The target was a DUF6596 domain-containing protein from Micrococcales, possibly just one domain of it. Its binding site was a mostly helical surface, with a short loop alongside, where leucines and alanines lay among charged and polar side chains. The binder was a nanobody, numbered here sequentially along its chain. Structures and outcomes alike were computed, and no affinity was measured.

Target sequence: MLVAELLGDEPEAWGLAALLTFAQSRAPARASEPWPPIQEQDTALWDSRLIRQAEAFLHRAHRLGAPLGRFQLEAAIQSVHGDRKRTGRLDTGRLLQLYDGLIAVAPTQGAVAARAAVLAADK

Starting nanobody: QVQLVESGGGSVQPGESLRLSCQASGRDFRLNTMAWYRQAPGKQRELVARISAGGTTEYGDSAWGRFTISRDNTRNTVYLQMTSLNVEDTAVYYCNGNGLVLGRGVGIEDYWGRGTQVTVSS

This is the structural model for those sequences.
Amino acid sequence: MLVAELLGDEPEAWGLAALLTFAQSRAPARASEPWPPIQEQDTALWDSRLIRQAEAFLHRAHRLGAPLGRFQLEAAIQSVHGDRKRTGRLDTGRLLQLYDGLIAVAPTQGAVAARAAVLAADK
Amino acid sequence: QVQLVESGGGSVQPGESLRLSCQASGRDFRLNTMAWYRQAPGKQRELVARISAGGTTEYGDSAWGRFTISRDNTRNTVYLQMTSLNVEDTAVYYCNGNGLVLGRGVGIEDYWGRGTQVTVSS
């Protein structure tokens, strides 16, 4: 709420807030080291309230109507992962679509590697 | 919010070529999956070609080997290059796009153009 008041009309700031809130929602699943990859984490440990809050931040960013930037795309990827808690399934087609977009906007070796990992796991 | 406007349709003779264009409005064209569909009189609408944001293409059976889909993200435009046209290619050709919707989950919204007529006749 206070963060929302500070961010105003900046879509990428809302995207970053969503991304950080998604990360916080999974903090209990990272309690031990080494922590598992997101696809292997026990979704029972994820905080549904924080997931919904992150989705609200992302929706607010999207309503501002600006082109999707790096943080909004990264947060959207986290939102697809978060849906596993609700649905029990991972929408790999949607992940690949989002990674294509992320690489187009902000190409990094990490994003390319992550996309490749999704393809390998989906086989 | 996304508007799609097709152009380049018209009448041609068998064996000729035609290039369709689809101009997209909106800020996220390069993130959209874009496609061409067609509908001949009395037939169901069918996929002609699809191109992903990353450039991966897919073709319907009727288009394979003769048609090429491409995109220009700097012009927000998708193209369909059609060669070796025959009478069976006569149809209204529609531009289609799938835009991402971010909110409770990540959804898709379809956008359709009004279509452009292609007529192949001797």

At the start, the nanobody's CDR1 lay along the target's loop from G65 to L68, while CDR3 set L100, L102, V106 and I108 against the helices. Each round changed the working design, the best so far, and was judged against it. Swaps always name nanobody residues.

Round one combined R27L in CDR1 with L102K and G107K in CDR3. R27 had hydrogen-bonded to the backbone of the target's G65, L102 had packed against its L58, H62, L68 and A76, and G107 had grazed its R94. By the model, the variant was less likely to bind, and no reliable pose emerged. Putting a charge into the largely nonpolar hollow around L102 may have been costly.

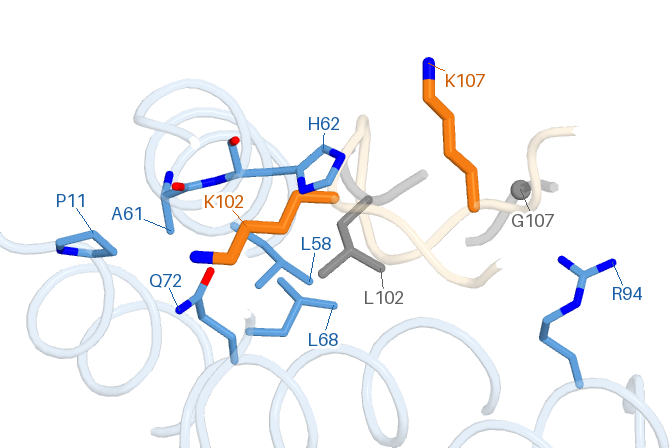
L102K and G107K, overlaid on the earlier pose near the target's L58, H62 and R94, with old side chains gray, new ones orange and target residues blue. Each close-up shows one of several predicted models, with close polar atoms joined by dashes; the text goes by what most predictions agree on, which may be fewer bonds.

Round two made two CDR3 swaps, L100Y and I108D. The leucine had rested on the target's Q97 and L98, the isoleucine on its R94. The model judged binding less likely and could not place the nanobody with confidence. Aspartate might have paired with R94, but any such benefit evidently fell short.

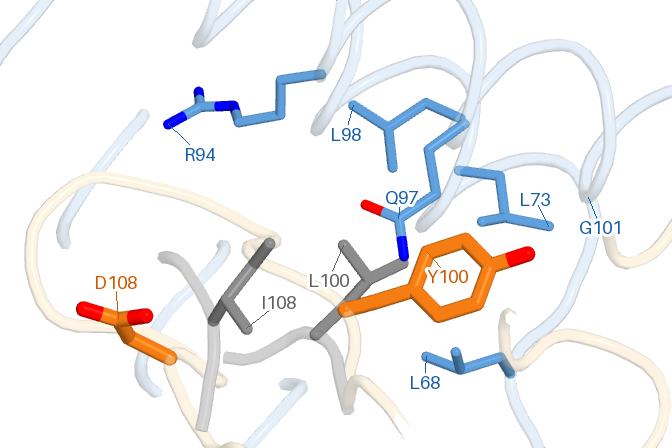
L100Y and I108D beside the target's R94, Q97 and L98.

In round three, R27W and L102V were joined by G54D in CDR2. R27 had met the target's G65, L102 had occupied the hollow by L58 and H62, and G54 had only brushed the target's D100. Binding became far less likely in the model, with no dependable pose. Valine, shorter and branched near the backbone, may not have reached the surfaces leucine covered.

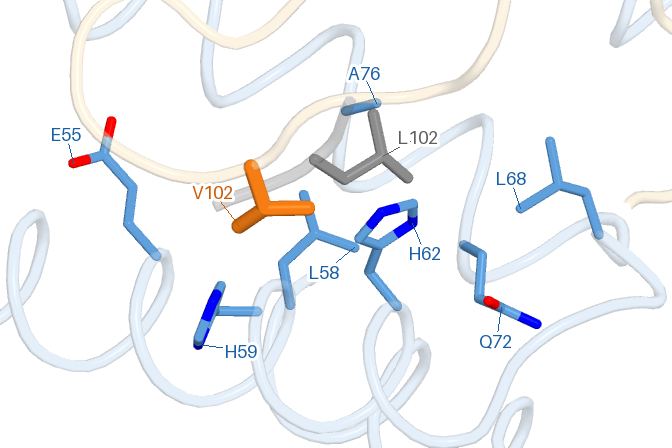
L102V among the target's L58, H62, L68 and A76.

Round four paired R27Y with G54L, replacing the arginine at the target's G65 and the glycine near its D100. This variant was predicted less likely to bind, and its placement was uncertain. All three replacements of R27 had now accompanied losses, suggesting some value in a long, flexible hydrogen-bond donor, although none was tested alone.

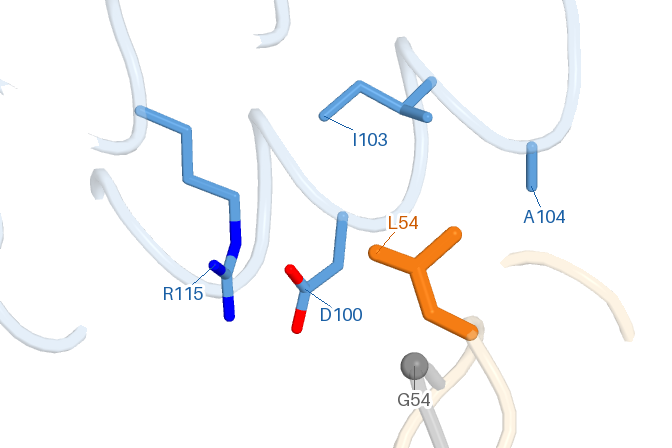
G54L near the target's D100, I103, A104 and R115.

Round five brought R30Y in CDR1 and G105E in CDR3. R30 had hydrogen-bonded to the backbone of the target's A104 and packed on V105, while G105 had lightly touched its E55, S79 and D83. The model rated the variant much less likely to bind and settled on no pose. A glutamate close to two target carboxylates could have been repelled.

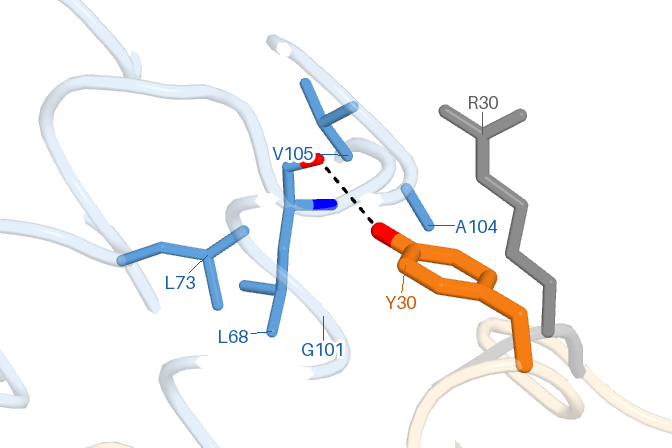
R30Y beside the target's G101, A104 and V105.

Round six stayed within CDR3, with L100F, L102N and G105D. These replaced the leucine on the target's Q97 and L98, the leucine in the hollow, and the glycine near its E55 and D83. Again the modelled likelihood of binding fell steeply, leaving no trustworthy structure. Asparagine is about leucine's size but polar, and probably suited the hollow poorly. The aspartate also repeated the possible charge conflict.

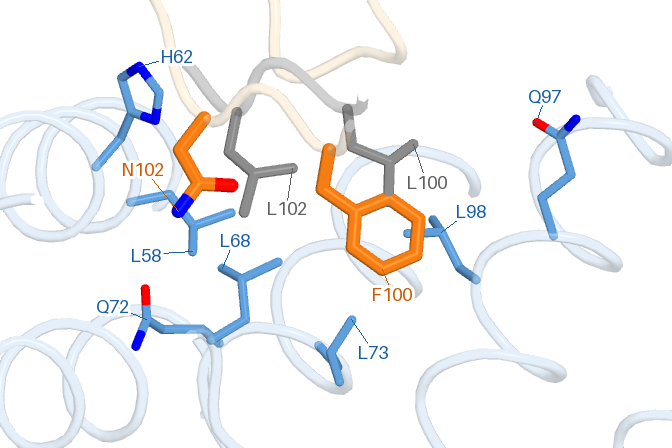
L102N and L100F near the target's L58, H62, Q97 and L98.

Round seven put an aspartate in each CDR through N32D, G54D and G107D. N32 had made no lasting contact, and the glycines had merely skimmed the target's D100 and R94. By the model, this variant was more likely to bind, and it became the working design, carrying all three swaps forward.

None of the aspartates held a steady contact with the target. Elsewhere, the nanobody's D28 moved from the target's P67 to A66, V101 met H62, and G103 formed a backbone hydrogen bond to S79, while R27 let go of G65. Added negative charge may have complemented the site's arginines at a distance, but the contacts did not explain the gain or single out one swap.

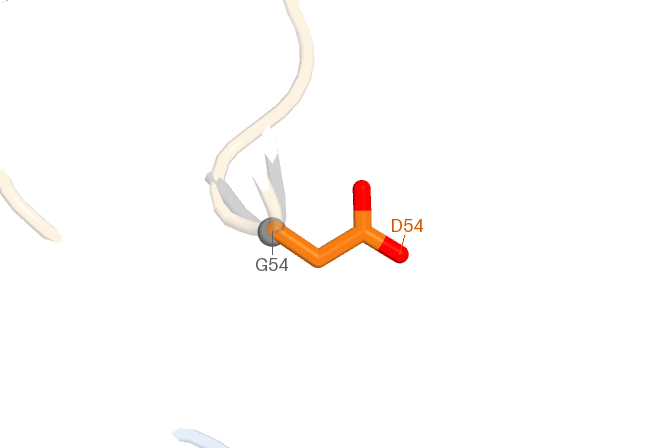
G54D, with the old binder overlaid on the new pose and no target residue close enough to draw.

Round eight tried N98R and V101G in CDR3. N98 had no regular partner on the target, whereas V101 now leaned on its H62. The variant was far less likely to bind, according to the model, and lacked a convincing pose. Glycine removed the packing side chain and may have loosened the loop beside L102, though arginine could also have disturbed the loop's base.

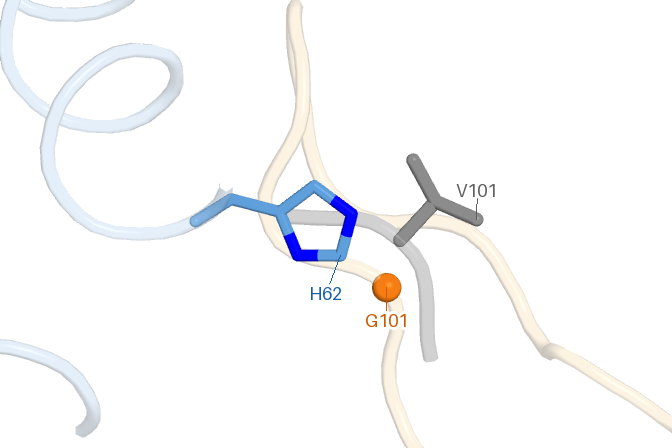
V101G next to the target's H62.

Round nine combined L102W with G105T. In the working design, L102 packed on the target's L58, H62 and A76, with backbone hydrogen bonds to H59 and H62, and the G105 backbone bonded to the target's S79. The model found the variant about as likely to bind as before, so neither swap was kept.

Tryptophan retained leucine's packing partners, added the target's L68, Q72, L73 and L98, and hydrogen-bonded to Q72. Threonine only grazed D83 and R86. The backbone bonds to S79 and the one to H62 disappeared, as did the packing of the nanobody's D28 on A66 and R104 on E55. The hollow apparently had room for a large aromatic ring, but losses elsewhere may have offset the fuller packing.

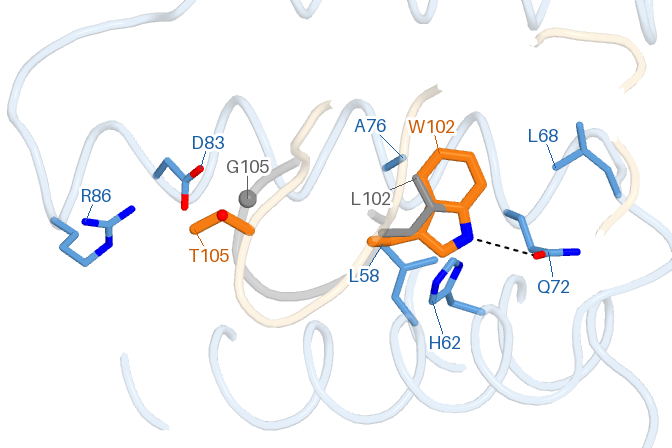
L102W and G105T with the target's L58, H62, Q72, D83 and R86.

In round ten, G26I in CDR1 accompanied L102N and V106E. G26 had brushed the target's G65 and A66, and L102 had sat in its hollow. V106 had packed on the target's A76, V80 and R94, with a backbone hydrogen bond to R94. The model put binding as much less likely and offered no firm pose. Two nonpolar anchors had turned polar together, which probably outweighed any attraction between glutamate and R94.

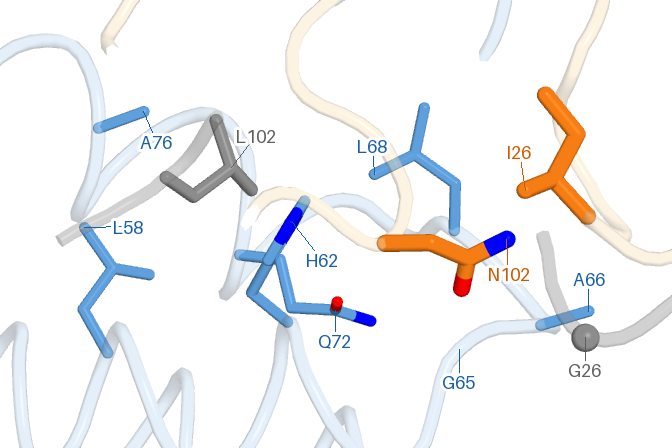
L102N and G26I, overlaid on the earlier pose near the target's L58, H62, G65 and A66.

Round eleven made G26Q and, in CDR3, E109P. Both old residues had been marginal contacts, G26 at the target's G65 and A66, and E109 at its H62. The variant came out far less likely to bind in the model, with its position unresolved. Such light contacts did not account for the drop. Losing a flexible glycine or adding a rigid proline may have reshaped a loop.

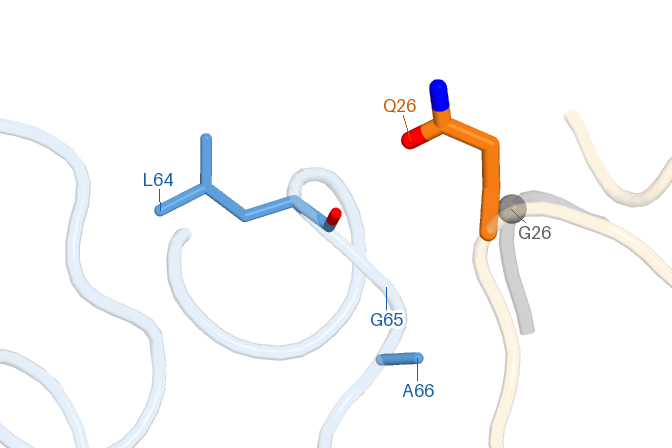
G26Q, overlaid on the earlier pose beside the target's L64, G65 and A66.

Round twelve grouped R30S, G99L and V106L. R30 by now only grazed the target's L68 and V105, G99 in CDR3 had no steady contact, and V106 lay against A76, V80 and R94. Predicted binding was much less likely, and no credible pose was found. Leucine preserved the nonpolar character of position 106, so its shape may have fitted badly, or the other swaps may have done the damage.

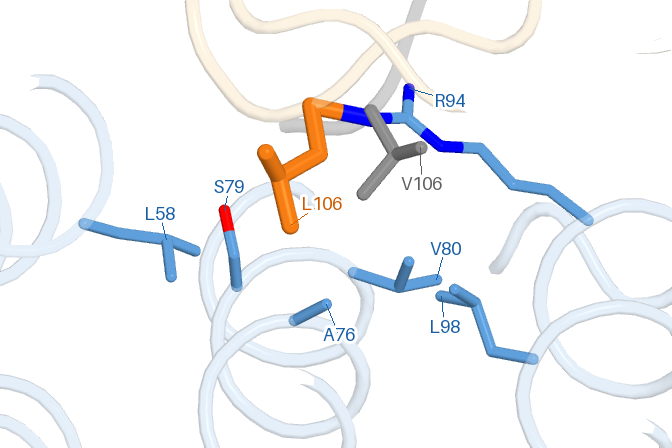
V106L among the target's A76, V80, R94 and L98.

Round thirteen coupled D28I in CDR1 with V106S. D28 had packed on the target's A66 and L68 and hydrogen-bonded to the L68 backbone, while V106 had covered A76, V80 and R94. The model considered this variant less likely to bind.

Isoleucine still touched L68, but its side chain could not accept a hydrogen bond. Serine left A76 and V80, lying against D91 and R94 and bonding to D91. The nanobody's L31 exchanged packing on L68 for a backbone bond to Q97, and I108 lost R94. The new polar contacts seemingly did not repay the lost packing and loop hydrogen bond.

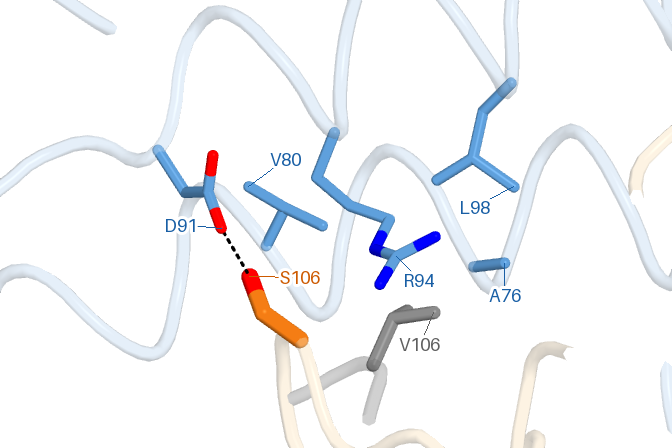
V106S with the target's A76, V80, D91 and R94.

Round fourteen introduced L31G in CDR1, with G103S and G105W in CDR3. L31 had packed on the target's L68 and G101, and both glycines had made backbone hydrogen bonds to its S79. By the model, binding was far less likely, and the pose was too uncertain to read. Removing leucine presumably uncovered nonpolar surface, while the added side chains may have crowded the CDR3 turn.

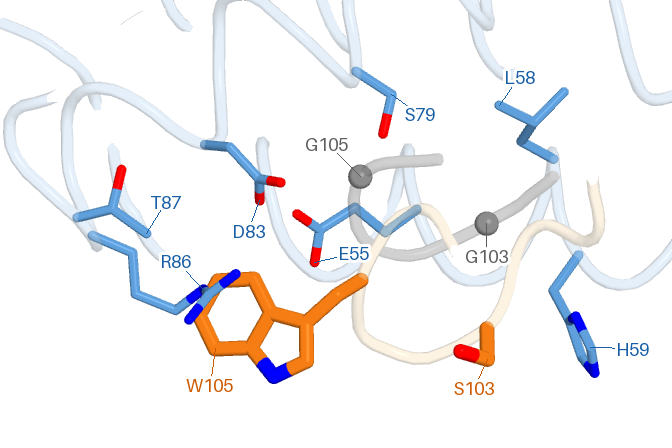
G105W and G103S, overlaid on the earlier pose near the target's E55, S79 and D83.

Round fifteen applied L102S and V106Y to the residues packed against the target's L58 and H62 and against its V80 and R94. The computed likelihood of binding dropped sharply, with no well-defined complex. Serine probably left the first hollow underfilled, and tyrosine may have been too bulky for the second.

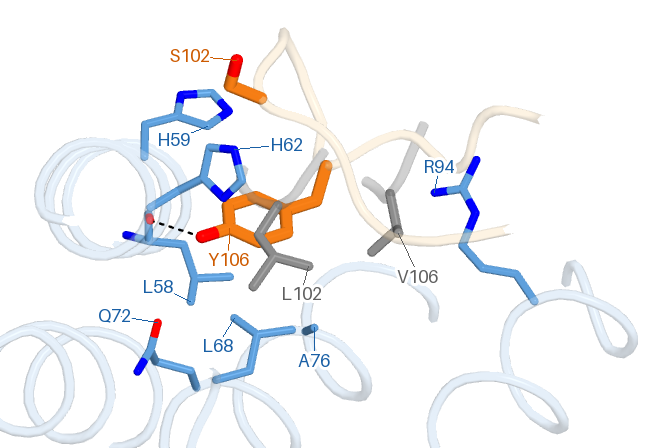
V106Y and L102S near the target's L58, H62, A76 and R94.

Round sixteen paired L100Y with I108T. L100 had been resting on the target's Q97, and I108 on its R94. The model rated this variant more likely to bind, and it became the working design.

Tyrosine took over the packing on R94, while threonine made no steady contact. The nanobody's R27 gained a hydrogen bond to H62, D28 regained P67, and L31 moved from G101 to L73. Its G103 lost S79, and R104 lost E55. An aromatic ring is a good partner for arginine, and the smaller threonine may have made room for it. Yet L100Y had also featured in the loss of round two, alongside I108D and before the three aspartates were added, so any benefit appeared to depend on context.

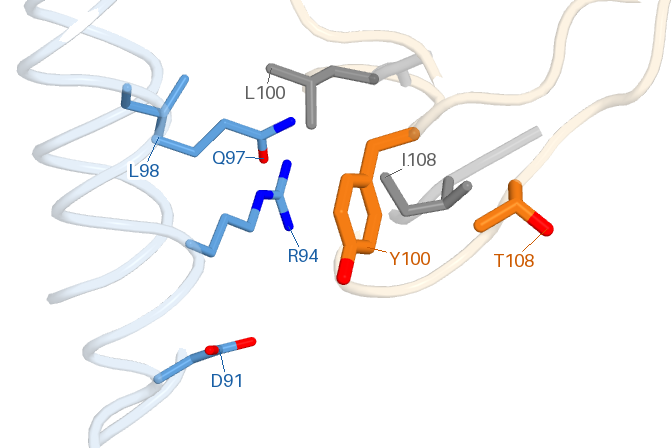
L100Y and I108T near the target's D91, R94, Q97 and L98.

This design, carrying N32D, G54D, L100Y, G107D and I108T, was the best overall. By the model, it was far more likely to bind than the starting nanobody, although its interface was predicted with only moderate confidence.

Final nanobody: QVQLVESGGGSVQPGESLRLSCQASGRDFRLDTMAWYRQAPGKQRELVARISADGTTEYGDSAWGRFTISRDNTRNTVYLQMTSLNVEDTAVYYCNGNGYVLGRGVDTEDYWGRGTQVTVSS

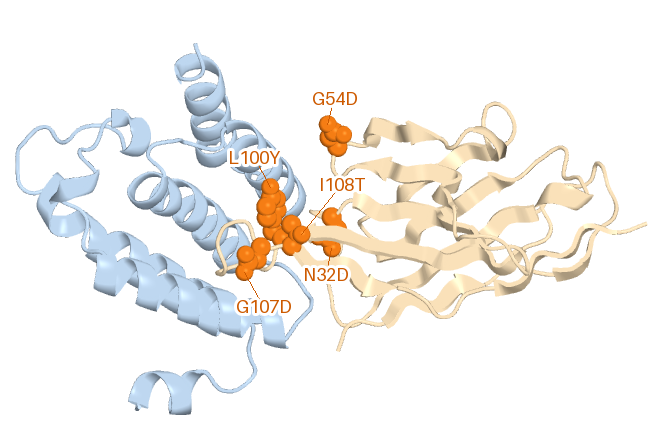
The final complex, with the target pale blue, the binder pale orange and side chains differing from the start as orange spheres.

The predictions favored a binder with nonpolar anchors and a polar rim. In CDR3, position 102 called for a sizeable hydrophobic side chain against the target's L58 and H62, with leucine sufficient and tryptophan tolerated. Tyrosine at 100, accompanied by threonine at 108, covered the target's R94. Valine remained the preferred residue at 106, although it was no longer a main contact in the final pose. In CDR1, leucine at 31 packed on the target's L68, L73 and L98, and aspartate at 28 held the L68 backbone. Around the rim, the nanobody's R27 and E109 hydrogen-bonded to the target's H62, E109 formed a salt bridge with R63, and R30 lay on V105. Aspartates at 32, 54 and 107 were favored as a group, despite making no steady contacts when introduced.

The predictions disfavored small, polar or charged residues at 102, acidic or bulky ones at 105, loss of the side chains at 31 and 101, and proline at 109. Replacing the glycines at 26, 99 and 103 also coincided with large losses. Because every swap came in company, these remained inferences from combinations.